# Nanobody mutants against 2,4-dihydroxyhept-2-ene-1,7-dioic acid aldolase

The target is 2,4-dihydroxyhept-2-ene-1,7-dioic acid aldolase from Alphaproteobacteria, possibly a single domain of it.

Target sequence: MTMKASVQTDHASKYLQQLCKHFAHKVSVQYTPEKGDVDFGFGNCLMTADEKTLSFVCHADDRPRLGKIEGIISIHLEKFAWREDLELKWNYS

Starting nanobody, numbered sequentially along the chain: QVKLEESGGGLVQAGGSLRLSCAASERNLRGYAIAWFRQAPGAEREFVAVIIVYNDLTYYADSVKGRFTISRDNAKVTVYLQMNNLKREDTAVYFCAVRSLLDIRLGFNDYKYWGQGTQVTVSS

All structures and binding outcomes here are computed predictions, and none has been measured.

## 1. G31N, L57Y, F108Q

With G31N, L57Y and F108Q, the nanobody ranks lower than the starting design. Originally, binder G31 grazes target I75, L57 rests against target E70, and F108 nestles among target F42, P64, R65 and K68. The mutant cannot be placed reliably. Trading that aromatic ring for a polar amide is a plausible cost, but the three mutations cannot be separated.

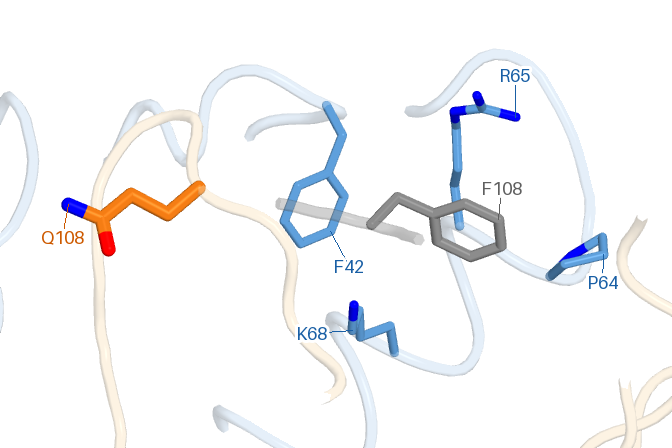
F108Q beside target F42, P64, R65 and K68, with the old side chain gray, the new one orange and target residues blue. These views use one predicted model apiece and draw its polar contacts as dashes; the text goes by what most predictions agree on, which may be fewer bonds.

## 2. G31P, I52P, L102P

Computed binding goes down with G31P, I52P and L102P, which put a proline in each binding loop. Beforehand, binder G31 and I52 only brush the target, while L102 lies against target H76 and hydrogen-bonds through its backbone to target K26. No dependable complex emerges. Proline restricts the backbone and lacks an amide hydrogen, so any of these loops may be distorted.

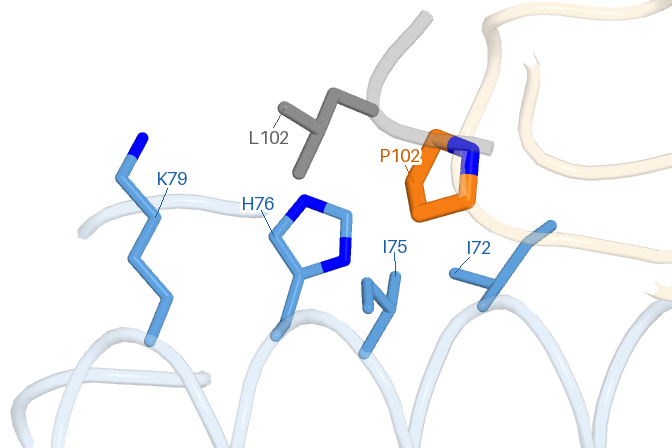
L102P with target I72, I75, H76 and K79.

## 3. A33I, L106R

The mutant carrying A33I and L106R ranks far higher and becomes the working design. In CDR1, A33 has no lasting contact, whereas I33 reaches target K68, whose long hydrocarbon stem can suit an aliphatic partner. In CDR3, L106 only skims target F42, while R106 extends lightly along target V27, S28 and D39 through F42, bringing positive charge toward the aspartate.

Binder I104 gains target F40 and H76 but lets go of V27. Binder Y59 loses its hydrogen bond to target Y92, and binder R105 leaves target K26. Either mutation, or both, could account for the gain.

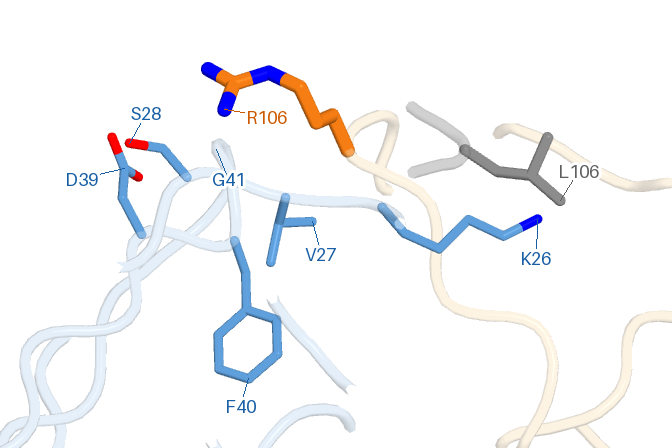
L106R with target K26, V27, S28, D39, F40 and G41.

## 4. I52T

I52T sends computed binding sharply down. In the working design, this CDR2 isoleucine sits against target G67 and K68; with threonine, the binding arrangement becomes uncertain. Threonine keeps the branched shape but is smaller and polar, suggesting that this stretch of helix needs a substantial nonpolar partner.

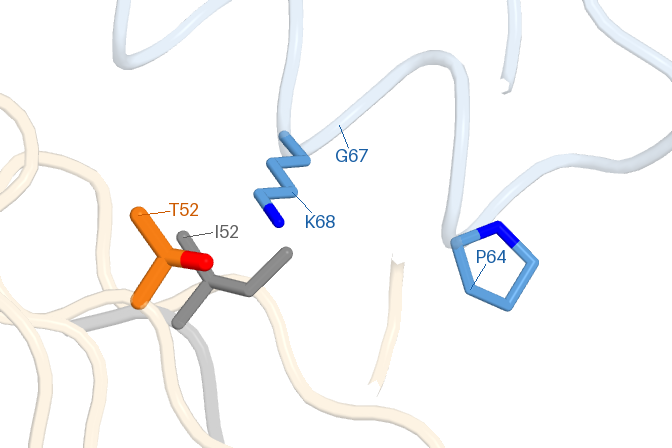
I52T with target P64, G67 and K68.

## 5. G31D

By the score, G31D is inferior to the working design. Binder G31 has no persistent partner, while D31 meets target I75. Binder Y59 also recovers its hydrogen bond to target Y92, and binder I104 regains target V27. These additions do not explain the decline, though a carboxylate beside a hydrophobic side chain may lose water without compensation.

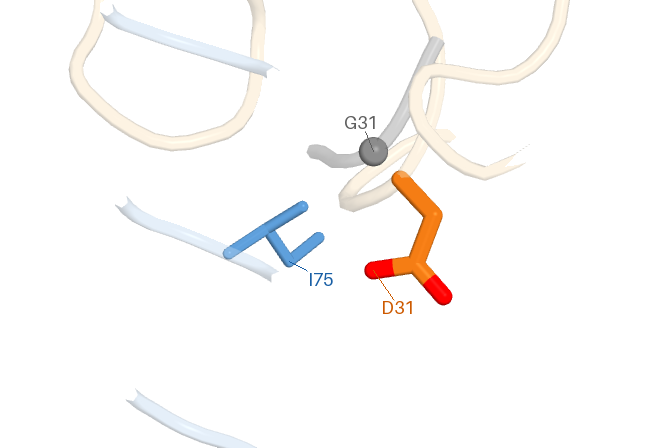
G31D with target I75.

## 6. Y59R, L102I, R106K

Combining Y59R, L102I and R106K gives a mutant that ranks much lower. In the working design, binder Y59 covers target P64, L102 leans on target H76, and R106 runs past target D39. The mutant has no trustworthy placement. Replacing the tyrosine with a cation near target R63 and R65 could be unfavorable, but its effect is entangled with the two milder substitutions.

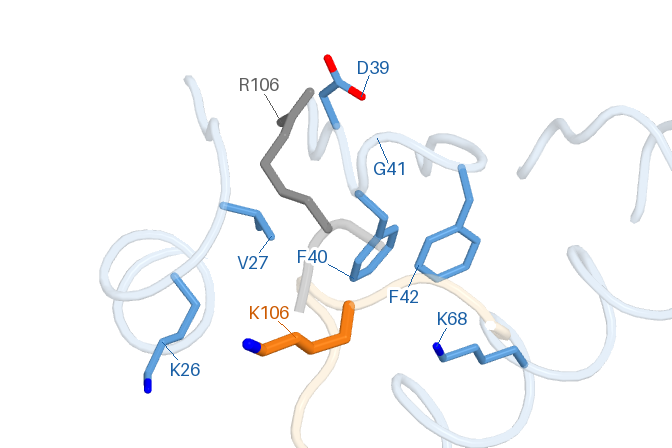
R106K with target K26, V27, D39, F40, G41, F42 and K68.

## 7. L101H, L102F

Computed binding falls steeply with L101H and L102F. These neighboring CDR3 leucines lie along a target helix, L101 against G71 and I72 and L102 against H76. With rings at both positions, the model finds no convincing fit. Flat, rigid side chains may follow this surface less well than leucine, although neither mutation is tested alone.

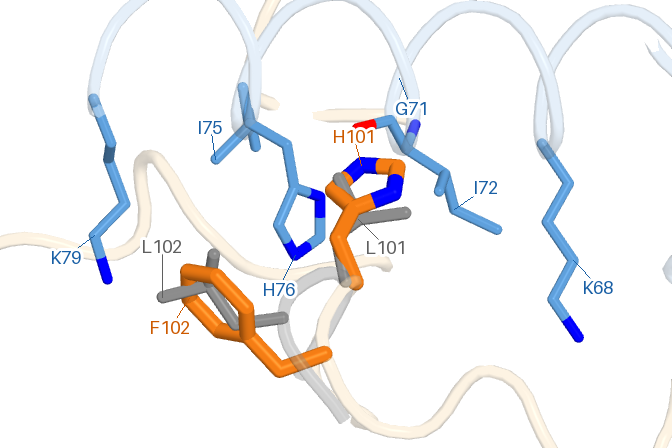
L101H and L102F with target K68, G71, I72, I75, H76 and K79.

## 8. Y54V, L101Y

Y54V together with L101Y is far inferior by the score. Binder Y54 normally spreads over target G71, S74 and I75, with binder L101 also meeting G71. The mutant's position on the target is unresolved. Glycine leaves a shallow opening on a helix, and shrinking one side chain there while enlarging the other may spoil their shared fit.

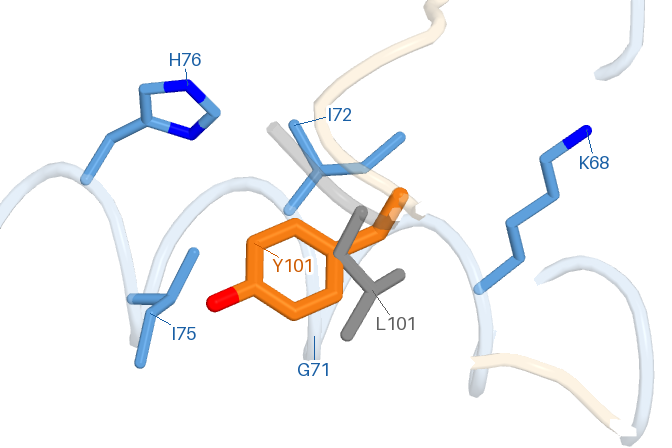
L101Y with target K68, G71, I72, I75 and H76.

## 9. R106M

With R106M alone, the design ranks lower. Arginine's light contacts around target D39 give way to a glancing contact between methionine and target K68. Binder L101 loses target I72, and binder F108 loses both target F42 and its backbone hydrogen bond to K68, while binder L102 and R105 return to target K26. Arginine may therefore help position the whole of CDR3, despite its own modest contacts.

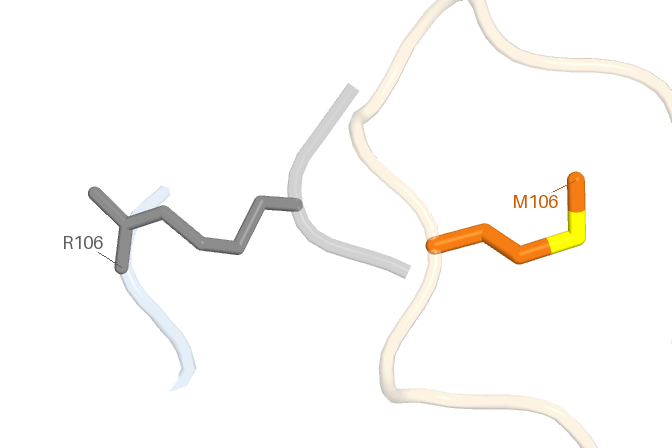
R106M, with no target residue near enough to be drawn.

## 10. F108T

F108T takes computed binding down. The binder's phenylalanine fits among target F42, P64, R65 and K68 and forms a backbone hydrogen bond with K68. Threonine keeps none of these contacts, and binder I104 also slips off target H76. A large nonpolar ring seems necessary to span this patch, and may steady the rest of the loop.

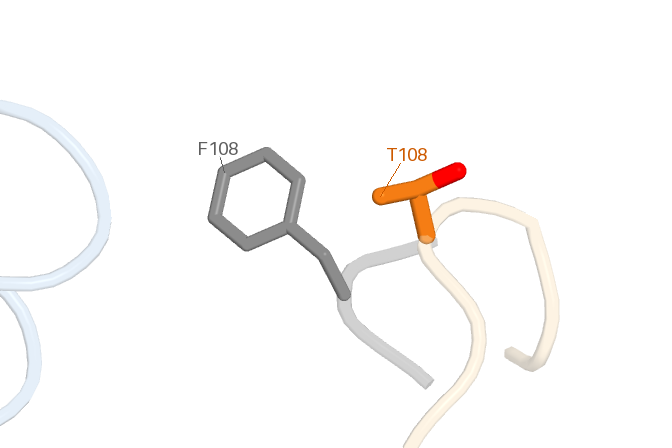
F108T, shown without target residues because none lies close enough.

## 11. N55D, R106F

The mutant with N55D and R106F ranks far below the working design. Binder N55 hydrogen-bonds to target E70 and the backbone of G67, while binder R106 lies near target D39. No reliable pose is obtained for the mutant. Aspartate cannot donate hydrogen bonds as asparagine does and would face a like charge at E70, while phenylalanine removes the cation near D39. Both are plausible liabilities.

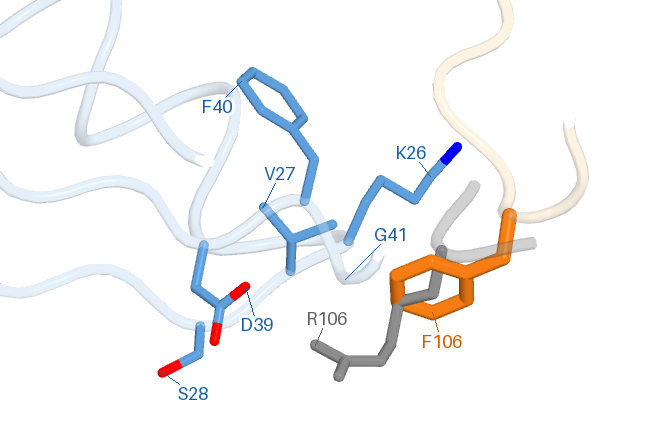
R106F with target K26, V27, S28, D39, F40 and G41.

## 12. L57I

Computed binding goes down with L57I. In the working design, this CDR2 leucine rests against target R63, whereas isoleucine makes only faint contact with target G67, E70 and Y92. The two residues have the same size and similar hydrophobicity, so the difference probably comes from shape, with the side chain pointing away from R63.

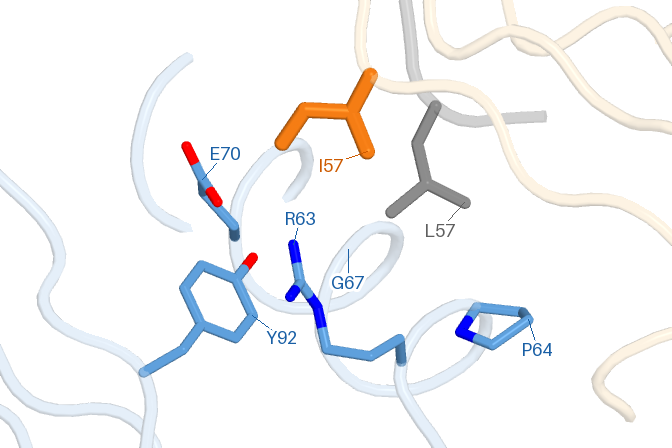
L57I with target R63, P64, G67, E70 and Y92.

## 13. I104R

I104R is inferior by the score, and by a wide margin. This CDR3 isoleucine occupies a largely hydrophobic pocket formed by target F23, K26, F40, I72 and H76. With arginine, the model cannot settle on a complex. A long, charged side chain is probably hard to accommodate there, especially beside the positive charge of K26.

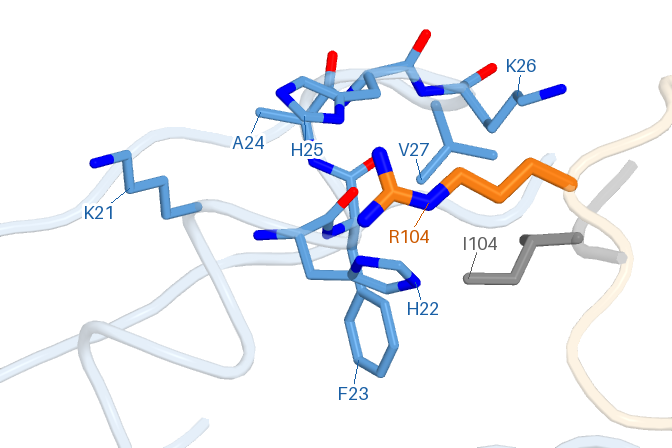
I104R with the target segment from K21 to V27.

## 14. L57Y

Tested alone, L57Y ranks lower than the working design. Tyrosine keeps leucine's contact with target R63, adds a hydrogen bond to that residue's backbone, and extends over target P64 and G67. The contacts do not account for the result, a reminder that a more extensive interface need not rank higher.

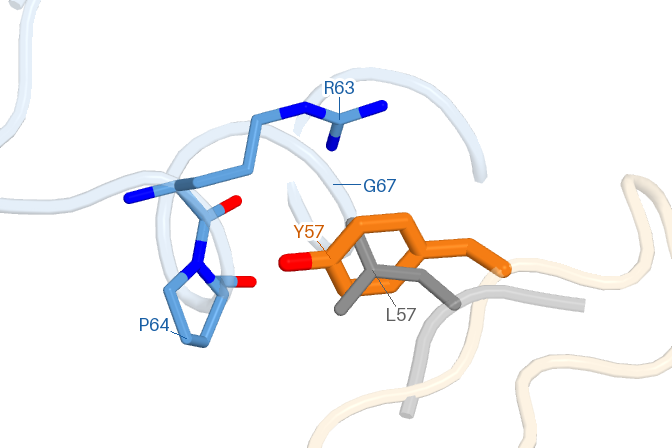
L57Y with target R63, P64 and G67.

## 15. I52G

With I52G, computed binding drops a long way. The side chain that meets target G67 and K68 is gone, and the nanobody can no longer be placed with confidence. Glycine may leave a gap and loosen CDR2. Together with the threonine result, this suggests that nonpolar bulk matters at binder position 52.

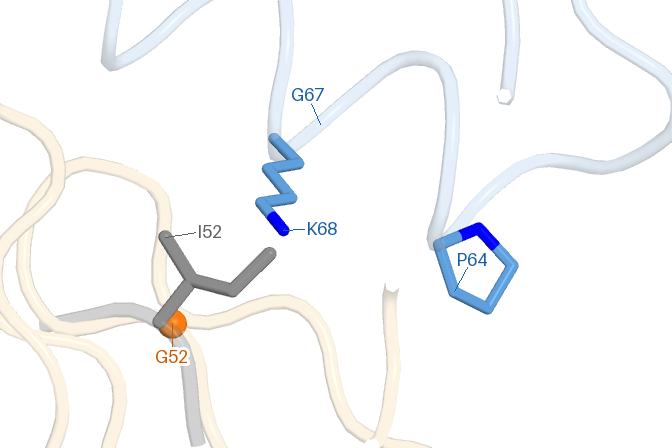
I52G with target P64, G67 and K68.

## 16. R99V

R99V ranks far higher and is carried forward as the working design. At the base of CDR3, R99 holds a positive charge close to target K68. Valine makes no sustained target contact, and binder Y54 even loses its contact with target I75. The likely benefit is relief of charge repulsion at a lysine that binder I33, I52 and F108 all lean on.

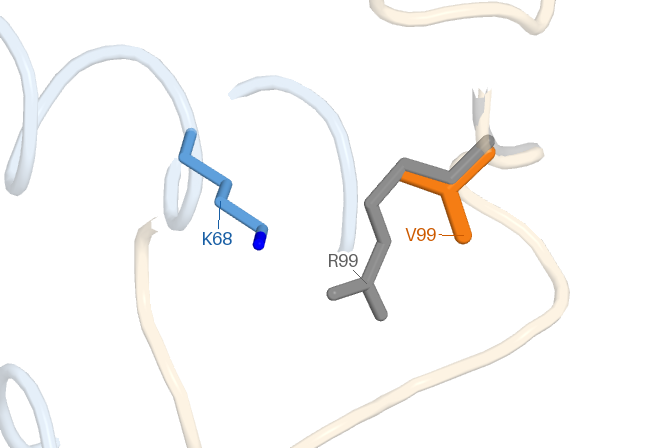
R99V with target K68.

## 17. L102R, I104Y

L102R combined with I104Y is greatly inferior by the score. Binder L102 lies against target I75 and H76, whereas R102 gives up these contacts and approaches the like charge of target K79. Binder Y104 still meets target F23, K26, F40 and I72 but loses H76, and binder L57 detaches from target R63. Repulsion and lost packing may both contribute, in unknown shares.

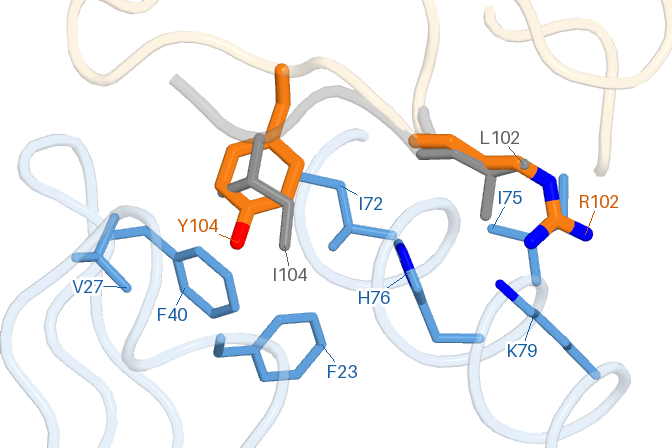
I104Y and L102R with target F23, V27, F40, I72, I75, H76 and K79.

## 18. G31S, I34V, L57V

Computed binding goes up with G31S, I34V and L57V, making this mutant the working design. Binder S31 grazes target I75 just as glycine does, and neither residue at binder position 34 holds a target contact. Where L57 meets target R63 and P64, V57 keeps only P64, and binder Y54 regains target I75. A subtle adjustment of CDR1 and CDR2 is possible, but the contacts single out no mutation.

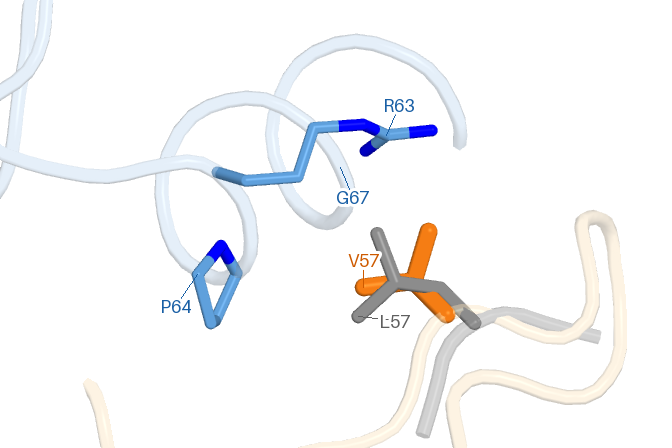
L57V with target R63, P64 and G67.

## The best design

Mutant 18 is the best overall, ranking far above the start with a confidently predicted interface. It carries G31S, A33I, I34V, L57V, R99V and L106R.

Final sequence: QVKLEESGGGLVQAGGSLRLSCAASERNLRSYIVAWFRQAPGAEREFVAVIIVYNDVTYYADSVKGRFTISRDNAKVTVYLQMNNLKREDTAVYFCAVVSLLDIRRGFNDYKYWGQGTQVTVSS

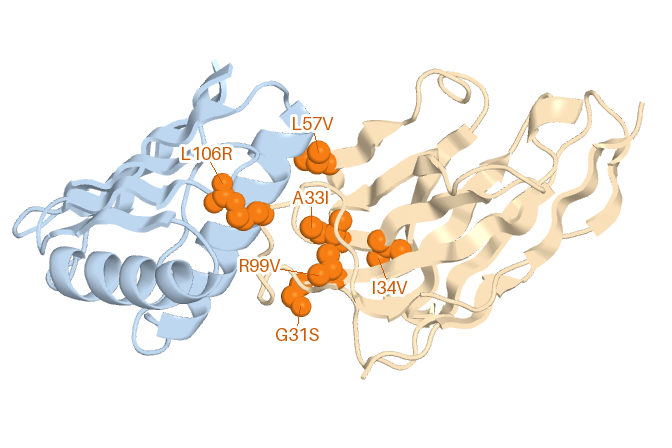
The final complex, with the target pale blue, the nanobody pale orange and side chains that differ from the start as orange spheres.

## What this target wants

The predictions favor nonpolar side chains along the target helix running from R63 to K79. Binder I33 and I52 meet target K68, while binder Y54, L101 and L102 cover the surface from target G71 to H76. Binder V57 and Y59 rest on target P64. Two CDR3 positions appear to be anchors: 104 suits an aliphatic residue in the pocket around target F23, F40 and I72, and 108 suits an aromatic ring between target F42 and the helix. Single mutations support the choices at 52, 104 and 108, while the others rest on contacts and combined mutations.

Polar residues are favored where they have complementary partners. In the final model, binder R30 forms a salt bridge with target E78, and binder D103 forms one with target K26. Binder N55 hydrogen-bonds to target E70 and the G67 backbone, binder R106 to the backbone of target D39, and the backbones of binder G107 and F108 to target K68.

The clearest thing to avoid is positive charge at binder position 99, beside target K68, where uncharged valine is strongly favored. The predictions also disfavor arginine at binder position 104, small replacements at 52 or 108, aspartate at 31, isoleucine or tyrosine at 57, and methionine at 106. More tentatively, they argue against loop prolines, rings at binder positions 101 and 102, and like charges facing target E70 or K79.